# Nanobody design against a gamma-glutamylcyclotransferase AIG2-like protein

The target is a bacterial gamma-glutamylcyclotransferase AIG2-like domain-containing protein.

Target sequence: MIKIHYFYFMRVDFMSKTYTEKLFSYGTLRYEKVQIANFGRKMQGQEDVLQGFKLTTIEIKNSAVVATSGDNFHPIISYTGNPSDKVPGIVFTISKEELAQADKYEVSEYKRVNVKLNSGVNAWVYINAQDLYGNNQAKS

Starting nanobody, numbered sequentially along the chain: EVQLVESGGGVVQPGGSLRLSCVASRIISSTIEMAWYRQTPGNQRDWLATIFISGRQFYADSVKGRFTVSRDNAKNTVYLQMNSLRPEDTALYYCRDDDRGYWGQGTLVTVSS

Modelled complex:
């Protein structure tokens, strides 16, 4: 009985696993090696653009993240509100479990916010943790 | 494993043109995002242009109207057409496979009289 319920639960989870989350990546989460290390799979994505943000770089000091990405300097974006500022990138469809893994990979210099992309897709994106953007998303 | 080899750099006078090529060792027809960067001595690499698999193109303000990125997936090649070159365009130019995080070795462009 317990084994039957466990097997049914495991089978339902496996067969019903859904990729409901949209993640826009302009950085190292696009890399095949980063995807395999964090998600165990190469992801397929679609091109998209985020307006109103400007890309710079930061130095990553976390040695495990640097070893995975192969780069000490990672891109980071901050909100400008200027429609001429555009960030090209790739939107991926991922599971909630994979989104949690992305949260673990992205260090404390980043925070995750929801944005609307140029395509009209609502997606998660990692931005500068010190940015005020996204703080207004909970305003009533 | 993907190798990227840039070529077409050289010495050119101000106002001149160069066409850079980036040849990949493997098929790039499924690569969503290819890009060009440049680096001057002692400075960070600057993004210049991105070309999506769809053919959509994006440019840094410093090169808009002067540089054109294109891709020929049948030849596994990305191009950067550089027109109206200026002395400040002197740099080492890199191609990048944004999907995989691979860089080319670079090709030098020198704009001087």
């Amino acid at each position: 009985m317990i084994k039957i319920h466990y097997f049914y639960f495991m089978r339902v989870d496996f067969m019903s696993k859904t990729y409901t989350e949209k993640l826009f990546s302009y950085g190292t989460l696009r890399y095949e090696k980063v995807q395999i290390a964090n998600f165990g799979r190469k992801m397929q994505g679609q091109e998209d653009v985020l307006q109103g943000f400007k890309l710079t770089t930061i130095e990553i000091k976390n040695s495990a993240v640097v070893a995975t990405s192969g780069d000490n300097f990672h891109p980071i974006i901050s909100y400008t509100g200027n429609p001429s500022d555009k960030v090209p990138g790739i939107v991926f469809t991922i599971s909630k479990e994979e989104l949690a893994q992305a949260d673990k990979y992205e260090v404390s210099e980043y925070k995750r916010v929801n944005v609307k992309l140029n395509s009209g897709v609502n997606a998660w994106v990692y931005i500068n943790a010190q940015d005020l953007y996204g703080n207004n998303q909970a305003k009533s | 494993e993907v190798q990227l080899v840039e070529s077409g750099g050289g010495v050119v006078q101000p106002g001149g043109s160069l066409r850079l090529s980036c040849v990949a060792s493997r098929i790039i027809s499924s690569t969503i995002e290819m890009a060009w960067y440049r680096q001057t001595p002692g400075n960070q690499r600057d993004w210049l242009a991105t070309i999506f698999i769809s053919g959509r193109q994006f440019y840094a303000d410093s090169v808009k109207g002067r540089f054109t990125v294109s891709r020929d997936n049948a030849k596994n090649t990305v191009y950067l057409q550089m027109n109206s070159l200026r002395p400040e365009d002197t740099a080492l130019y890199y191609c990048r496979d944004d999907d995989r995080g691979y860089w080319g070795q670079g090709t030098l462009v020198t704009v001087s009289s």

Every structure and effect on binding described here is a computer prediction, not a measurement.

## CDR3 near the target's Tyr31, and CDR2 near its Glu47

Trial 1 changes the binder's glycine 101 to asparagine. In the starting design, which serves as the first reference, this CDR3 glycine only grazes the target's Tyr31. The predicted effect is strongly negative, and the variant has no reliable binding pose. Glycine may matter because it takes little room or permits an unusual backbone shape.

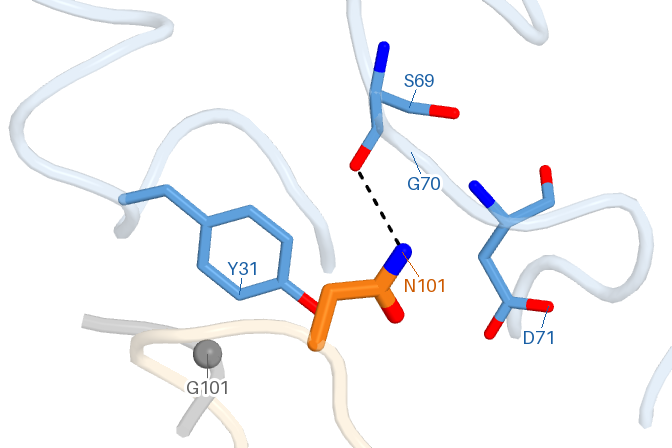
Glycine 101 to asparagine near the target's Tyr31 and Asp71, with the old side chain gray, the new one orange and target residues blue. Each close-up shows one of several predicted models, with close polar atoms joined by dashes; some don't hold up in repeat predictions, and the text doesn't count them.

Trial 2 changes serine 54 to alanine in CDR2, where the serine hydrogen-bonds to the target's Glu47 through both backbone and side chain. The predicted effect is neutral, and the reference stays. Alanine keeps only a faint contact with Glu47, while the binder's Ile32 loses packing and its Glu33 gains some on the target's Arg30. The hydrogen bonds appear dispensable, or are offset by changes elsewhere.

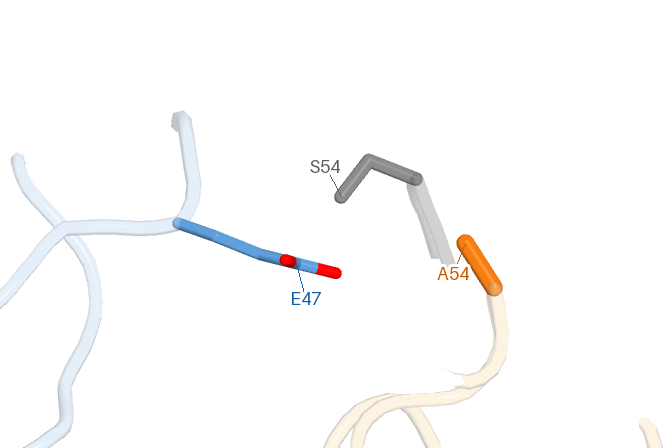
Serine 54 to alanine beside the target's Glu47.

In trial 3 the replacement is glycine 101 to phenylalanine, at the fringe of the target's Tyr31. The predicted effect is heavily negative. An aromatic ring could in principle stack on tyrosine, but no dependable complex emerges, perhaps because the loop cannot accommodate it.

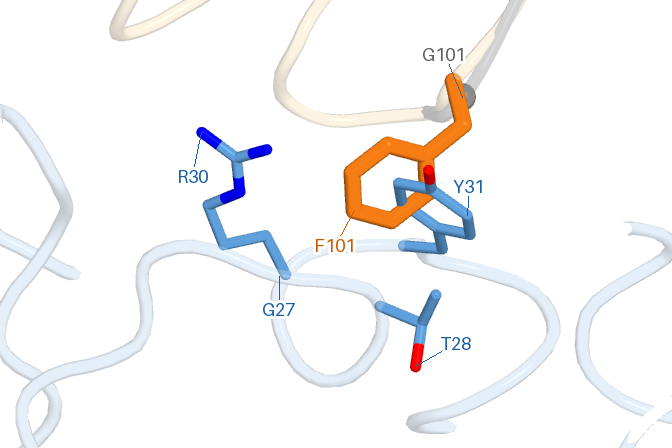
Glycine 101 to phenylalanine, laid onto the reference pose near the target's Arg30 and Tyr31.

Trial 4 takes the same lightly contacting glycine 101 to isoleucine. Here too the predicted effect is strongly negative, with no settled pose. Polar, aromatic and branched side chains all fare alike, which points to space or backbone geometry more than polarity.

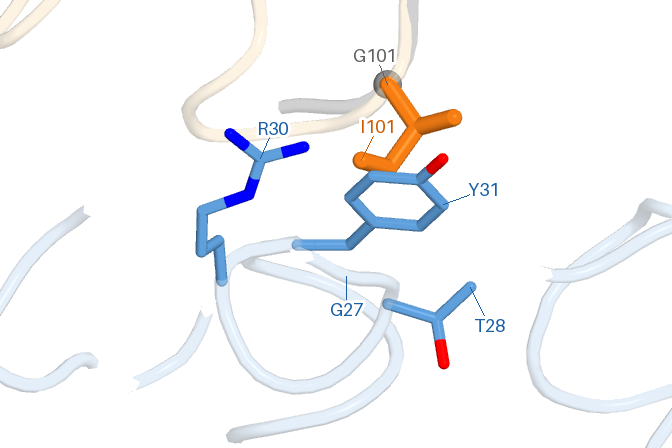
Glycine 101 to isoleucine, laid onto the reference pose near the target's Arg30 and Tyr31.

Trial 5 changes arginine 100 to asparagine. This CDR3 arginine packs against the target's helical Glu32 and forms a salt bridge with it, but also lies near the target's positively charged Lys42. The predicted effect is positive, and the variant becomes the reference.

Asn100 hydrogen-bonds to the backbone of Glu32, and the binder's Asp99 gains a backbone-to-backbone hydrogen bond with the target's Tyr31. The binder's Asp98 loses its packing and salt bridge with the target's Arg30. A short, neutral amide probably relieves repulsion from Lys42 and lets the loop settle along the target's backbone.

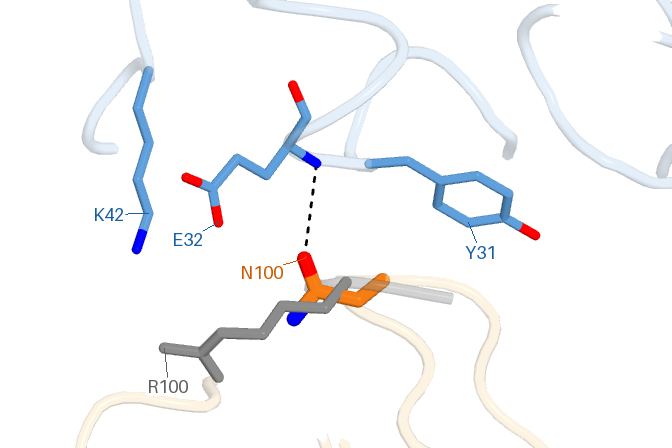
Arginine 100 to asparagine among the target's Tyr31, Glu32 and Lys42.

Trial 6 repeats glycine 101 to asparagine, now with Asn100 next door and the glycine still just brushing the target's Tyr31. The predicted effect is strongly negative, and the pose is again uncertain. Whatever constrains position 101 seems to persist when its neighbor changes.

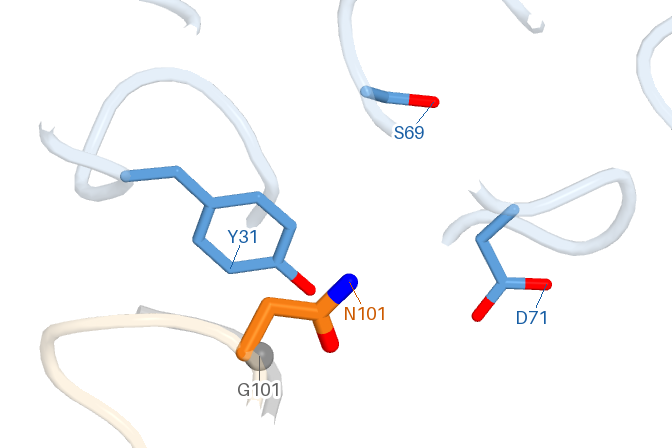
Glycine 101 to asparagine, laid onto the reference pose near the target's Tyr31, Ser69 and Asp71.

## The target's strands and the helix beside them

Trial 7 pairs serine 54 to histidine with asparagine 100 to leucine. The serine hydrogen-bonds to the target's Glu47, and the asparagine to the backbone of its Glu32. Together their predicted effect is sharply negative, leaving no trustworthy pose. Leucine cannot make the amide's hydrogen bond, and histidine may be too bulky where serine and alanine fit, but either could be responsible.

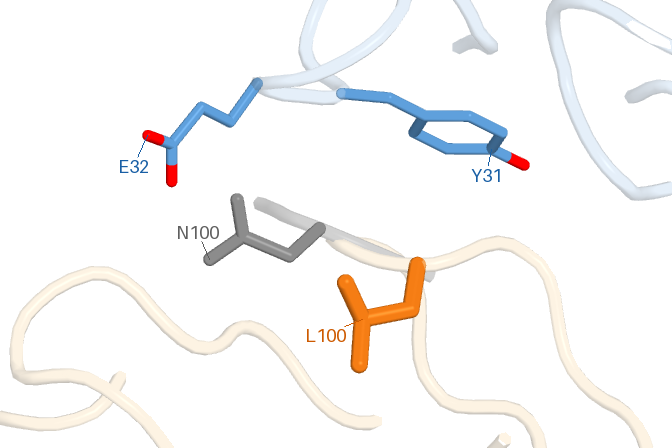
Asparagine 100 to leucine beside the target's Tyr31 and Glu32.

Trial 8 changes phenylalanine 52 to leucine. This CDR2 ring lies across the target's strand residues Glu47, Asp48, Val49 and Pro88. The predicted effect is strongly negative, and the binder cannot be placed with confidence. Leucine is also hydrophobic, so the patch probably needs the breadth and flatness of a ring.

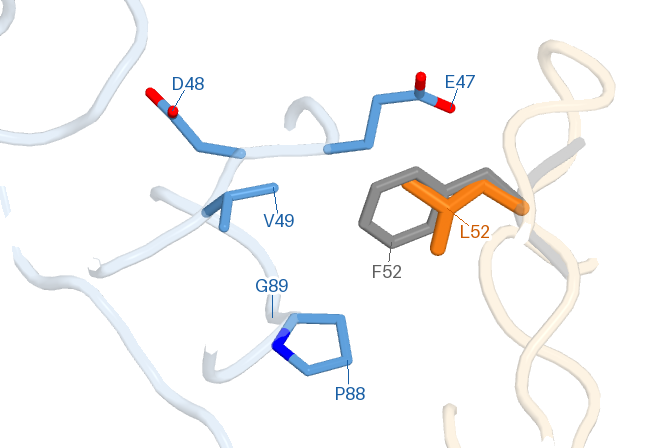
Phenylalanine 52 to leucine, laid onto the reference pose by the target's Glu47, Asp48, Val49 and Pro88.

Trial 9 combines arginine 96 to valine with glycine 101 to serine, both in CDR3. The arginine hydrogen-bonds to the target's Tyr31 while sitting near the like-charged Arg30, and the glycine skims Tyr31. The predicted effect is heavily negative, with no reliable pose. Valine removes a possible repulsion along with the side chain's ability to hydrogen-bond, yet the glycine's history suggests that serine alone could explain the result.

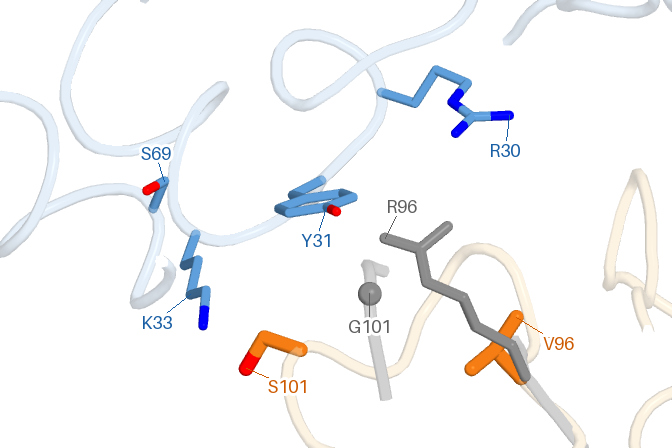
Arginine 96 to valine and glycine 101 to serine, laid onto the reference pose near the target's Arg30 and Tyr31.

Trial 10 changes only arginine 96, to tryptophan, at that same contact with the target's Tyr31 and Arg30. The predicted effect is strongly negative. Tryptophan packs on both residues and still hydrogen-bonds to Tyr31, but the binder shifts. Its Phe52 leaves the target's Val49, its Ile32 leaves Glu47, and its Asp99 loses the backbone bond to Tyr31 while gaining a salt bridge with Lys42. The rigid ring seems to make local contacts at the expense of the overall fit.

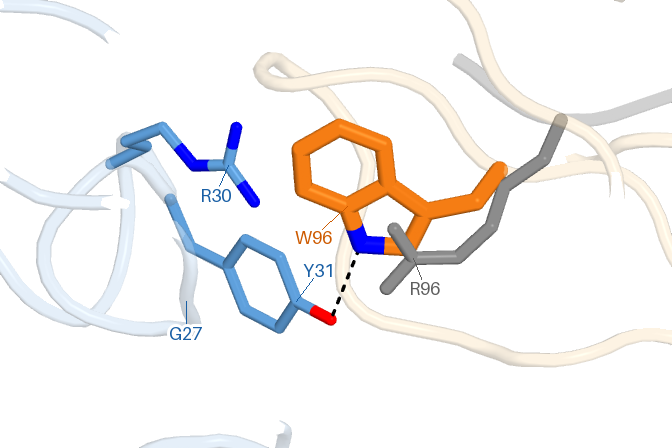
Arginine 96 to tryptophan beside the target's Arg30 and Tyr31.

## CDR1 and neighboring loops around the target's Arg30 and Pro88

Trial 11 changes glutamate 33 to tyrosine and aspartate 98 to tyrosine. Glu33, in CDR1, forms a salt bridge with the target's Arg30, packs on Pro88 and hydrogen-bonds to the backbone of Gly89. Asp98 hydrogen-bonds to Arg30 through its own backbone. The predicted effect is strongly negative, and no convincing pose remains. Two large rings may crowd the site, or losing both acids near Arg30 may cost too much.

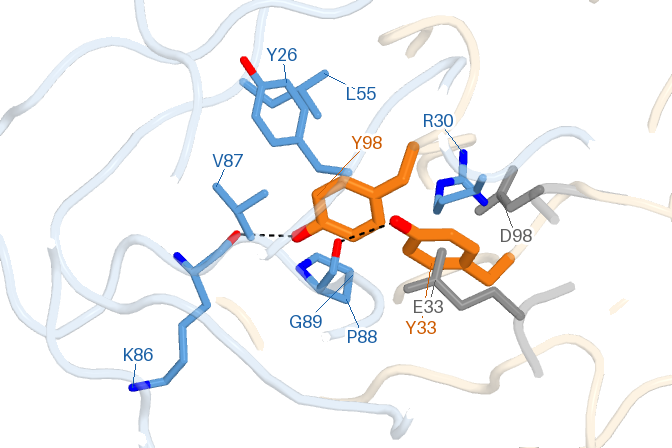
Glutamate 33 to tyrosine and aspartate 98 to tyrosine, with the target's Arg30, Pro88 and Gly89.

Trial 12 makes two CDR1 replacements, serine 30 to arginine and glutamate 33 to methionine. The serine has no lasting target contact, while the glutamate touches the target's Arg30, Pro88 and Gly89. For the pair the predicted effect is positive, and both carry forward in the new reference.

Met33 packs on the target's Arg30, Pro88, Gly89 and Ile90, and the binder's Asp98 regains its salt bridge with that arginine. A flexible, nonpolar chain plausibly suits this largely nonpolar spot, with Asp98 balancing the charge. The binder's new Arg30 makes no steady contact, which hints that methionine matters more, but neither replacement is tested alone.

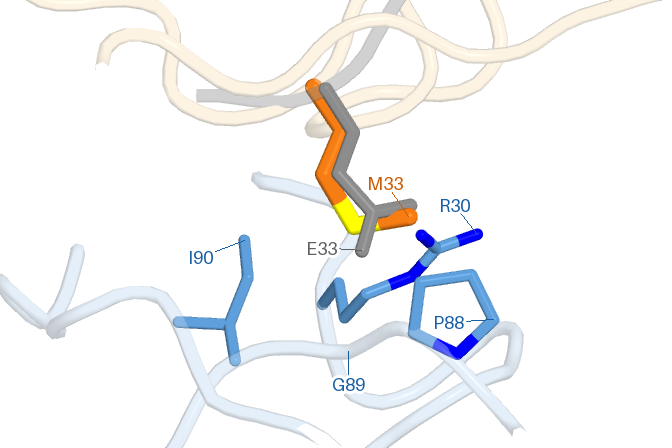
Glutamate 33 to methionine among the target's Arg30, Pro88, Gly89 and Ile90.

Trial 13 combines phenylalanine 52 to isoleucine with serine 54 to aspartate. The ring covers the target's Glu47, Asp48, Val49 and Pro88, and the serine hydrogen-bonds to Glu47. The predicted effect is sharply negative, without a dependable pose. Losing the ring may suffice, as with leucine, and aspartate could also repel Glu47.

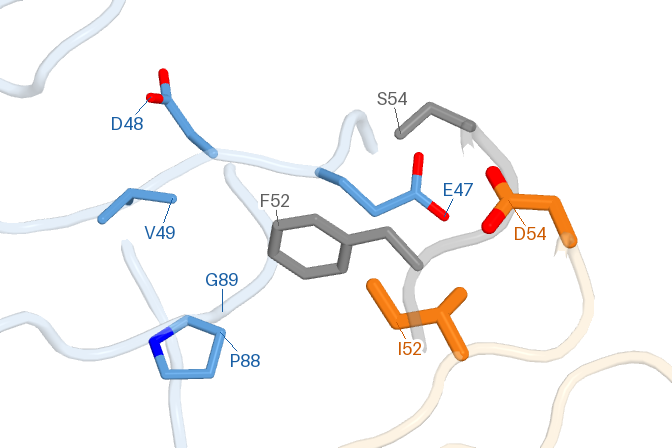
Phenylalanine 52 to isoleucine and serine 54 to aspartate near the target's Glu47, Val49 and Pro88.

Trial 14 changes isoleucine 32 to phenylalanine in CDR1, where the isoleucine rests against the target's Glu47 and Ile90. The predicted effect is strongly negative. Phenylalanine retains only the Ile90 contact, and the binder moves, bringing its framework Arg45 and Trp47 onto the target while its Phe52 leaves Val49. The ring is probably too large for this position.

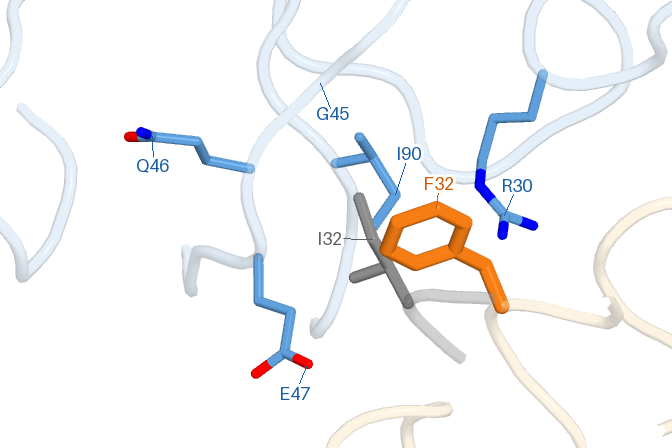
Isoleucine 32 to phenylalanine beside the target's Glu47 and Ile90.

Trial 15 changes phenylalanine 58 to tryptophan and glycine 101 to tyrosine. The CDR2 phenylalanine packs on the target's Val49 and Pro88, and the glycine lightly touches its Tyr31. The predicted effect is heavily negative. Trp58 extends its packing to the target's Lys86 and Tyr101 packs on Tyr31, but the pose shifts, separating the binder's Ile32 from Glu47 and its Phe52 from Val49. Replacing glycine is the likelier cause, although tryptophan's contribution is unknown.

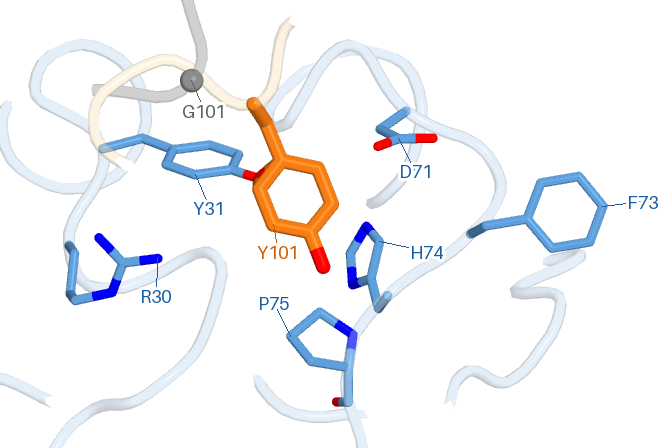
Glycine 101 to tyrosine near the target's Arg30, Tyr31 and Phe73.

## The whole interface

The best design is the reference from trial 12, carrying serine 30 to arginine, glutamate 33 to methionine and arginine 100 to asparagine. Its interface is modelled with confidence, and its predicted effect relative to the start is strongly positive.

Its sequence: EVQLVESGGGVVQPGGSLRLSCVASRIISRTIMMAWYRQTPGNQRDWLATIFISGRQFYADSVKGRFTVSRDNAKNTVYLQMNSLRPEDTALYYCRDDDNGYWGQGTLVTVSS

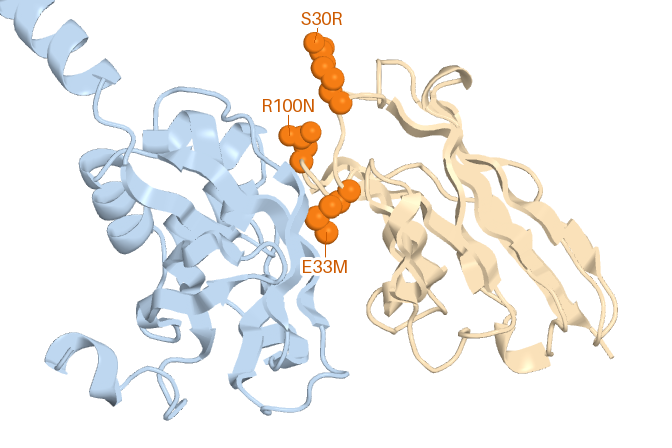
The final complex, with the target pale blue, the binder pale orange and side chains that differ from the start as orange spheres.

On the target's strands, the predictions favor nonpolar side chains that fit closely. These are the binder's aromatic Phe52 across Glu47 to Val49 and Pro88, compact Ile32 against Glu47 and Ile90, and flexible Met33 between Arg30 and Ile90. Phe58 adds packing on Val49 and Pro88, while position 54 accepts a small serine or alanine.

Along the target's Arg30, Tyr31 and Glu32, they favor polar contacts from CDR3: a salt bridge from Asp98, a hydrogen bond from Arg96, a backbone bond from Asp99, and a short, neutral amide at 100. They also favor keeping Gly101 despite its minimal contact. They weigh against aliphatic replacements for Phe52, arginine at 100 near the target's Lys42, and bulky rings at 32 or 96 that displace the rest of the binder.